The site on this CoA-binding protein from Vulcanisaeta poses a problem of mixed chemistry. Leucine, isoleucine and phenylalanine side chains from helices and strands lie beside lysines and polar loop backbone, and a binder has to cover the greasy surface without stranding polar groups away from water. The binder here is a nanobody, and numbering runs sequentially along each chain, not by an antibody scheme. All structures and binding changes are computational predictions, not observations.

Target sequence: MDPKLEVLFNPGTVALIGATLREGSVGAVITRTLLEKFKGEVYLVNPSYNELLGRKVYKSVLDVPGNVDLAIIVTPAPTVPRIMRECAMKGVRVAIIISGGFSETGGIWR

Starting nanobody: QVQLQESGGGLVQPGGSLRLSCAASGTDSNPLSLGWYRQAPGKERELVASIFLNIVLSYAESVEGRFTISRDNVKNTLYLQMNSLKPEDTAMYYCRDGTEKSWGQGTQVTVSS

Predicted structure:
Amino acid sequence: MDPKLEVLFNPGTVALIGATLREGSVGAVITRTLLEKFKGEVYLVNPSYNELLGRKVYKSVLDVPGNVDLAIIVTPAPTVPRIMRECAMKGVRVAIIISGGFSETGGIWR
Amino acid sequence: QVQLQESGGGLVQPGGSLRLSCAASGTDSNPLSLGWYRQAPGKERELVASIFLNIVLSYAESVEGRFTISRDNVKNTLYLQMNSLKPEDTAMYYCRDGTEKSWGQGTQVTVSS
Repeated sequence: MDPKLEVLFNPGTVALIGATLREGSVGAVITRTLLEKFKGEVYLVNPSYNELLGRKVYKSVLDVPGNVDLAIIVTPAPTVPRIMRECAMKGVRVAIIISGGFSETGGIWR
Repeated sequence: QVQLQESGGGLVQPGGSLRLSCAASGTDSNPLSLGWYRQAPGKERELVASIFLNIVLSYAESVEGRFTISRDNVKNTLYLQMNSLKPEDTAMYYCRDGTEKSWGQGTQVTVSS
């Protein structure tokens, strides 16, 4: 997991799958934090939105216009298998699934 | 602008525990990425644990289940709780800000019978 450790520690590009501003959600905290502090490229993904905080929101990670180092998945569990397949098709280097307001380490490959 | 200071190293018997601290000071004491590296004699530095966005935790296989990274935002301090220590954990331990090329001075951990 040494290549994955480097991507998790210092990603160049991040796709947030499940980006939202819904009050009280983990997705909203991550969305705001990435847009405020992350110095690399951030792509917001959520089929329910076209725009959040003045930023384009993509319907799928497949629509993102660049390579993705790290995908952060904060969507409901039933959606995760499809999203993981989309991440694999996109060539995402590492994917992390977050549930219940905390990360699940080790959920990296298919 | 950030200064990192490690502490908490020492000599411990196999199976013992230590908690390392990394105090961040300066104007940017809350970076998005923080990590712990170690360097054993004659080896290159290796990343052993990291935290990104305060919620994405990762560990090297060699330490998973034994080490826990955590962060205290009130004290601006990064921690590494090391349990079930083994002789192969003997190394100089460093903390690092992932977005800058800042290294601390390191703290020595020695695990020996």

The first design puts valine in place of Ser50, a binder CDR2 residue resting against target Phe9. Predicted affinity: no real departure from the running best, so serine stays. Val50 reaches target Leu8 and Ile108 as well as Phe9, but the pose shifts. Binder Ser33 moves its hydrogen bond from the backbone of target Phe9 to that of Leu8, and CDR1 lets go of target Lys37. Gains and losses may cancel.

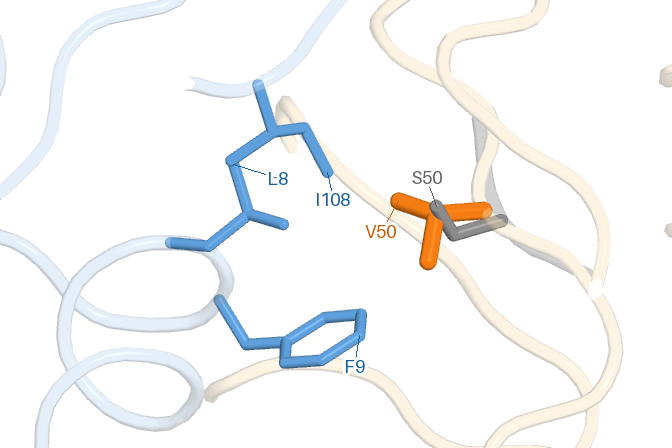
Valine in place of Ser50 near target Leu8, Phe9 and Ile108, with the old binder laid onto the new pose, the old side chain gray, the new one orange and target residues blue. Dashes in these pictures mark polar contacts in a single prediction; some don't hold up in repeat predictions, and the text doesn't count them.

Next is proline in place of binder Leu34, a CDR1 residue that only grazes target Phe9. With this replacement, predicted binding goes down sharply. The model finds no reliable pose. Proline removes a backbone NH and restricts the chain, which could distort the neighboring binding surface.

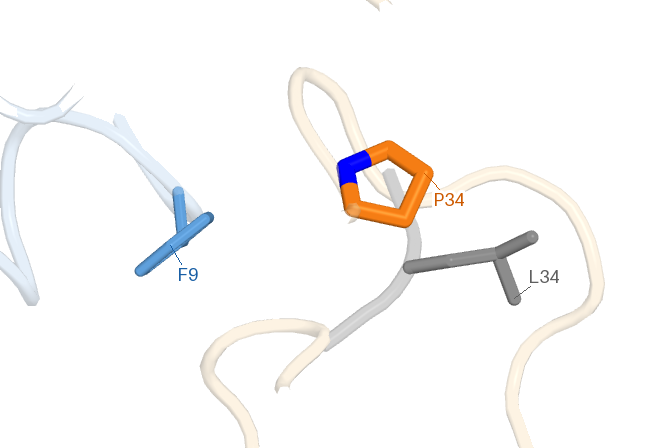
Proline in place of binder Leu34, with target Phe9.

Arginine in place of Ser33 comes with glutamate in place of Ser58. Binder Ser33 lies against target Phe9 and hydrogen-bonds to its backbone, while Ser58, in CDR2, touches target Leu8. If both are introduced, the computed verdict is severe impairment. No dependable complex emerges. Long, charged side chains may fit poorly against these hydrophobic residues, though either replacement could be responsible.

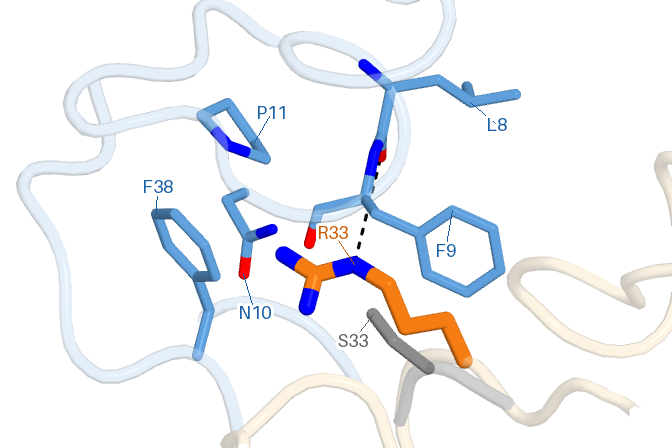
Arginine in place of Ser33, with target Leu8, Phe9, Asn10, Pro11 and Phe38.

Another design has valine in place of Ser33, the partner of target Phe9, and asparagine in place of Leu57, a CDR2 residue that brushes target Thr105. The model estimates that the pair greatly diminishes binding, and it cannot place the binder with confidence. Valine lacks the serine hydroxyl, a plausible cause that cannot be separated from the change at 57.

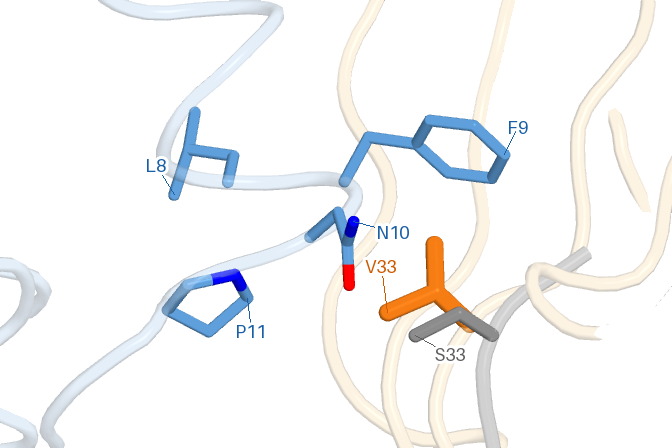
Valine in place of Ser33, laid onto the earlier pose beside target Leu8, Phe9, Asn10 and Pro11.

Within CDR2, isoleucine goes in place of Leu53, which contacts target Thr33 and Leu34, and tryptophan in place of Val56, which just reaches target Leu8 and Ile96. Bearing these replacements, the binder is predicted to bind less strongly. Trp56 settles against target Leu8, Ile96 and Ile98, but Ile53 trades its helix partners for target Ile30, and binder Phe52 loses target Phe38. The added ring may not make up for the disturbed packing nearby.

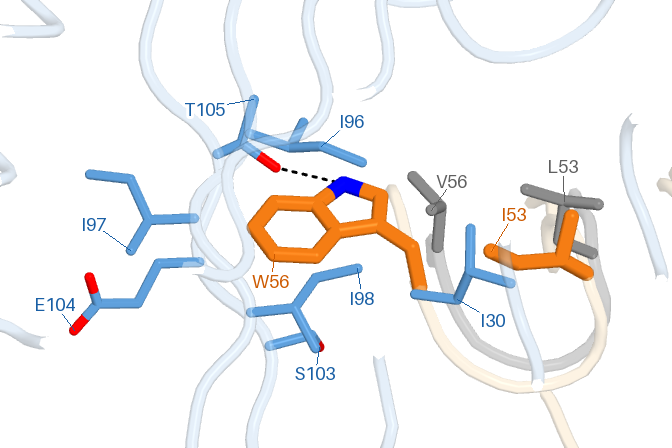
Tryptophan in place of Val56 and isoleucine in place of Leu53, with target residues including Ile30, Ile96 and Ile98.

Alanine in place of Leu53 is paired with glutamate in place of Ser58, changing the residues that meet target Thr33 and Leu34, and Leu8, respectively. The binder bearing both is expected to engage far less tightly than the running best does. Its pose is uncertain. Lost hydrophobic bulk and a charge beside a leucine are both reasonable suspects.

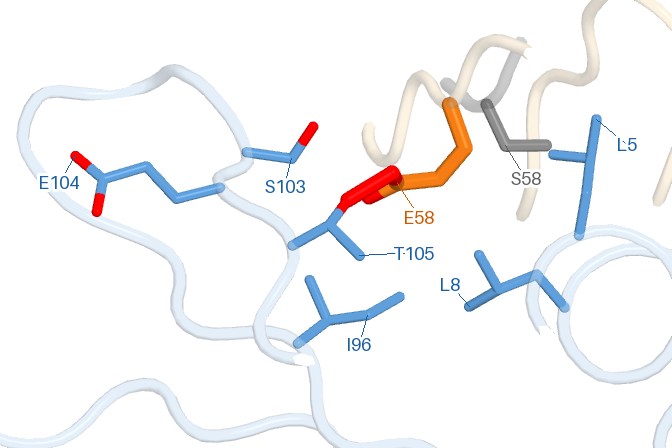
Glutamate in place of Ser58, with target residues including Leu5, Leu8, Ile96 and Glu104.

In CDR3, tyrosine goes in place of Arg96, which has only glancing contact with target Phe9. Predicted affinity: a steep decline from the running best. The tyrosine does lie against Phe9, and binder Asp28 gains a salt bridge to target Lys37. However, binder Ser33 loses its hydrogen bond, and Phe52 exchanges target Pro11 and Phe38 for Ile72. The new ring may unsettle the fit around Phe9.

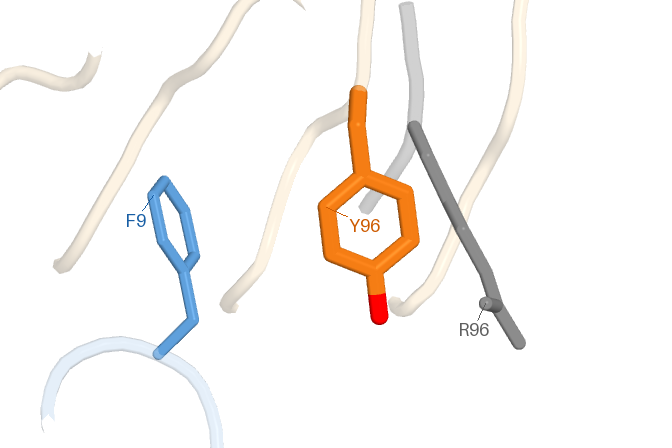
Tyrosine in place of Arg96, with target Phe9.

Methionine in place of Ser58 is combined with arginine in place of Tyr59. The serine touches target Leu8, and the neighboring CDR2 tyrosine skims target Leu5. With these replacements, modelled binding goes down. Met58 keeps the Leu8 contact, while Arg59 finds no steady partner. Binder Phe52 and Leu57 gain packing and Ile55 loses target Ile30, so the contacts do not clearly explain the decline.

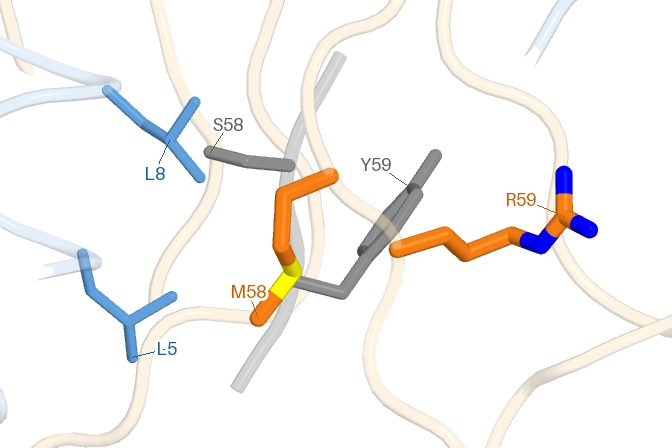
Methionine in place of Ser58 and arginine in place of Tyr59, with target Leu5 and Leu8.

Threonine goes in place of Ser50, next to target Phe9, and aspartate in place of Phe52, whose CDR2 ring sits among target Pro11, Phe38 and Leu70. If both are introduced, the predicted verdict is a large impairment. No trustworthy pose results. Burying a carboxylate in that nonpolar hollow would probably be costly, although the threonine may also contribute.

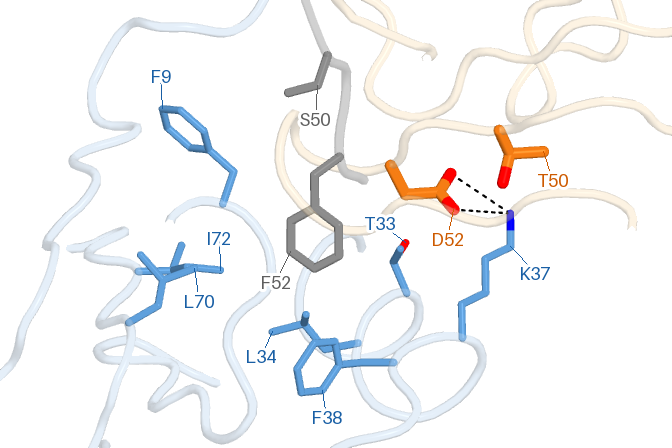
Aspartate in place of Phe52 and threonine in place of Ser50, with target residues including Phe9, Phe38 and Leu70.

The next design has methionine in place of binder Leu34, at the fringe of target Phe9, and alanine in place of Gly98, whose CDR3 backbone hydrogen-bonds to target Asn10. The model estimates that binding is essentially unchanged, and the pair is not kept. Met34 remains peripheral, while Ala98 rests against Phe9 and Asn10 without the hydrogen bond, possibly an even trade.

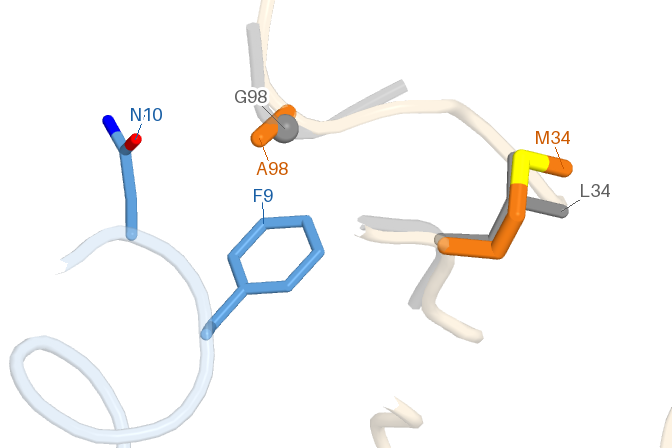
Alanine in place of Gly98 and methionine in place of binder Leu34, with target Phe9 and Asn10.

Glutamine goes in place of Thr99, a CDR3 residue with no consistent target contact. Bearing this replacement, the binder is predicted to bind more strongly, and it becomes the running best. Gln99 hydrogen-bonds to the backbone of target Lys37 and Lys39 and lies along Phe38 and Lys39. Its longer side chain probably brings an amide to groups that threonine cannot reach. Elsewhere, binder Asp28 pairs with Lys37, and Phe52 moves from target Pro11 and Phe38 to Ile72. That move also accompanies tyrosine at 96, so it is unlikely to explain that earlier loss alone.

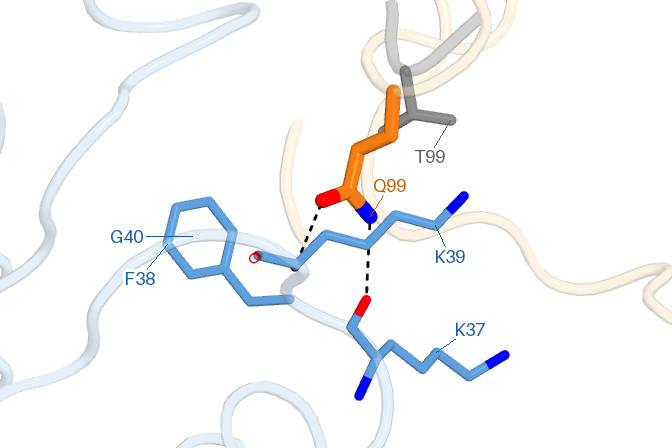
Glutamine in place of Thr99, with target Lys37, Phe38, Lys39 and Gly40.

With Gln99 retained, CDR2 receives aspartate in place of Asn54 and isoleucine in place of Val56. Asn54 has no stable partner, and Val56 now touches target Leu8 and Ser103. The binder bearing both is computed to engage more tightly than the running best does, and both carry forward. Ile56 meets Ile72, Ile96 and Ile98 on the target's strands, while Asp54 makes no steady contact. Binder Phe52 regains target Pro11, and the Asp28 salt bridge disappears. A better aliphatic fit at 56 is the likely reason, but neither replacement is tested alone.

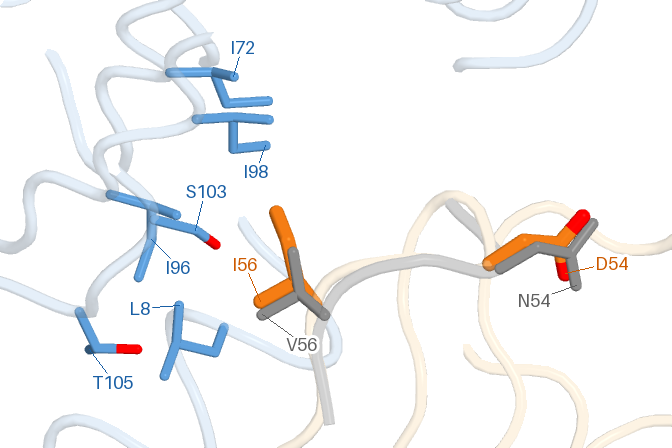
Isoleucine in place of Val56 and aspartate in place of Asn54, with target residues including Ile72, Ile96 and Ile98.

Tryptophan in place of Leu32 comes with alanine in place of Gly98. The CDR1 leucine leans on target Lys37 and Phe38, and the glycine backbone bonds to target Asn10. Predicted affinity: an improvement over the running best, so both are kept. Trp32 spans target Lys37, Phe38 and Lys39, and Ala98 contacts Phe9 and Asn10. The pose shifts, giving binder Asp54 a salt bridge to Lys37 but bringing the like charge of binder Arg71 close to it. Binder Asn30 and Gln99 lose their hydrogen bonds to that lysine. The broad indole may suit the lysines' hydrocarbon stems. Alanine's earlier appearance in a neutral pair hints that tryptophan matters more, without isolating it.

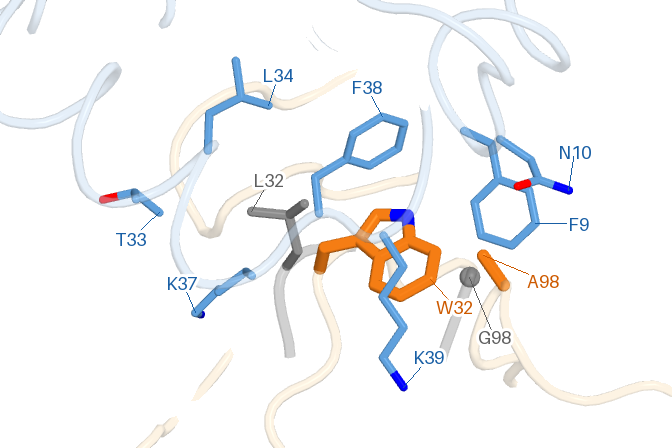
Tryptophan in place of Leu32 and alanine in place of Gly98, with target residues including Phe9, Asn10, Lys37, Phe38 and Lys39.

On this running best, tryptophan goes in place of Phe52, which contacts target Pro11, Phe38 and Leu70. With this replacement, predicted binding goes down steeply. Trp52 keeps those partners and adds target Val14, Leu34 and Ile72, so the contacts alone do not explain the loss. The larger ring may overfill the hollow or bury its NH without a partner.

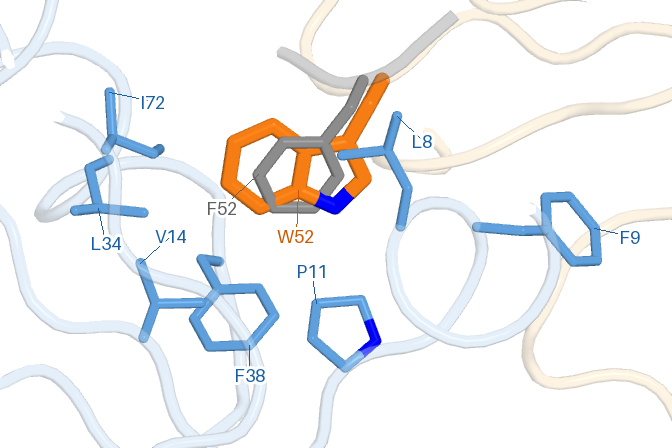
Tryptophan in place of Phe52, with target residues including Pro11, Val14, Leu34, Phe38 and Ile72.

Tyrosine in place of Ser33 is tried with threonine in place of Ser58. The first serine still bonds to the backbone of target Phe9, and the second touches target Leu8. If both are introduced, the modelled verdict is heavy impairment. No convincing pose is found. A phenol ring may be too large for the space at 33, though threonine's share is unknown.

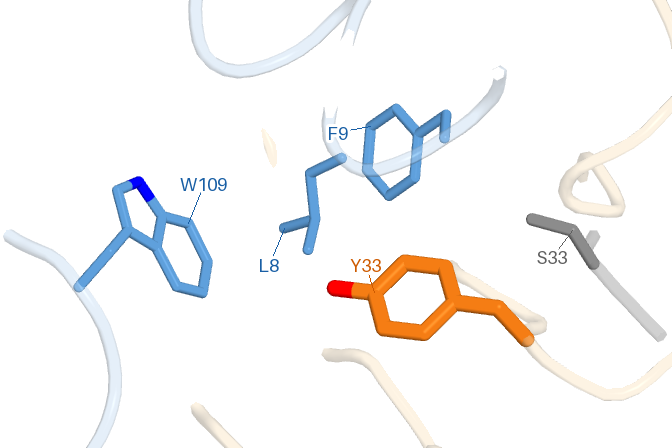
Tyrosine in place of Ser33, with target Leu8, Phe9 and Trp109.

Asparagine in place of Ser33 changes only the residue bonded to the backbone of target Phe9. The model estimates that this greatly diminishes binding. Asn33 still touches Phe9, but the hydrogen bond is gone, and binder Leu53 and Ile56 lose target Thr33 and Ile98, respectively. Polarity alone seems insufficient. A need for serine's short hydroxyl would also fit the arginine, valine and tyrosine designs.

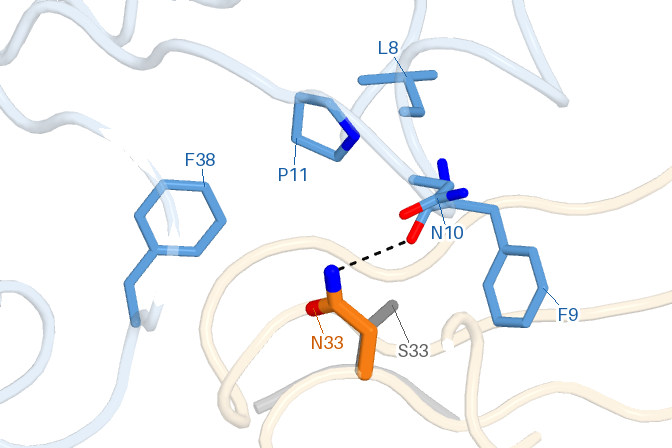
Asparagine in place of Ser33, with target Leu8, Phe9, Asn10, Pro11 and Phe38.

The best design overall carries Trp32, Asp54, Ile56, Ala98 and Gln99. It is predicted to bind far better than the starting nanobody, with a confidently modelled interface.

Final nanobody: QVQLQESGGGLVQPGGSLRLSCAASGTDSNPWSLGWYRQAPGKERELVASIFLDIILSYAESVEGRFTISRDNVKNTLYLQMNSLKPEDTAMYYCRDAQEKSWGQGTQVTVSS

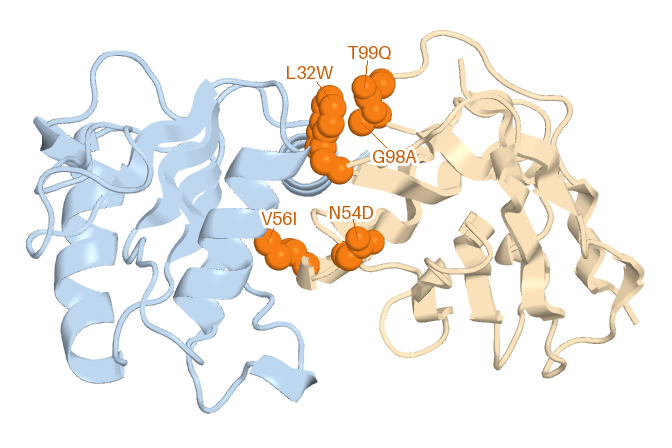
The whole final complex, with the target pale blue, the binder pale orange and side chains that differ from the start as orange spheres.

The predictions favor a binder that closely surrounds target Phe9, using Ser33, Ser50, Arg96, Ala98 and the framework residues Tyr37 and Leu47. Serine at 33 supplies a hydrogen bond to the target backbone, and Tyr37 adds one to target Glu6. On the adjoining hydrophobic surface, they favor nonpolar side chains of matched size: phenylalanine at 52 against target Pro11, Phe38 and Leu70, leucine at 53 against the helix, and isoleucine at 56 against the strand isoleucines.

Around target Lys37 to Lys39, the favored combination has a broad aromatic at binder position 32 and an acid at 54, though each arrives with another replacement. Glutamine at 99 improves predicted binding on its own, but it is not among the final pose's main contacts.

The predictions argue against asparagine at 33, tryptophan at 52, tyrosine at 96 and proline at 34. Paired replacements also caution against other larger residues at 33, an acid at 52 or 58, and trimming Leu53. On this surface, a side chain that touches more of the target can still lower predicted binding, so fit appears to matter more than bulk.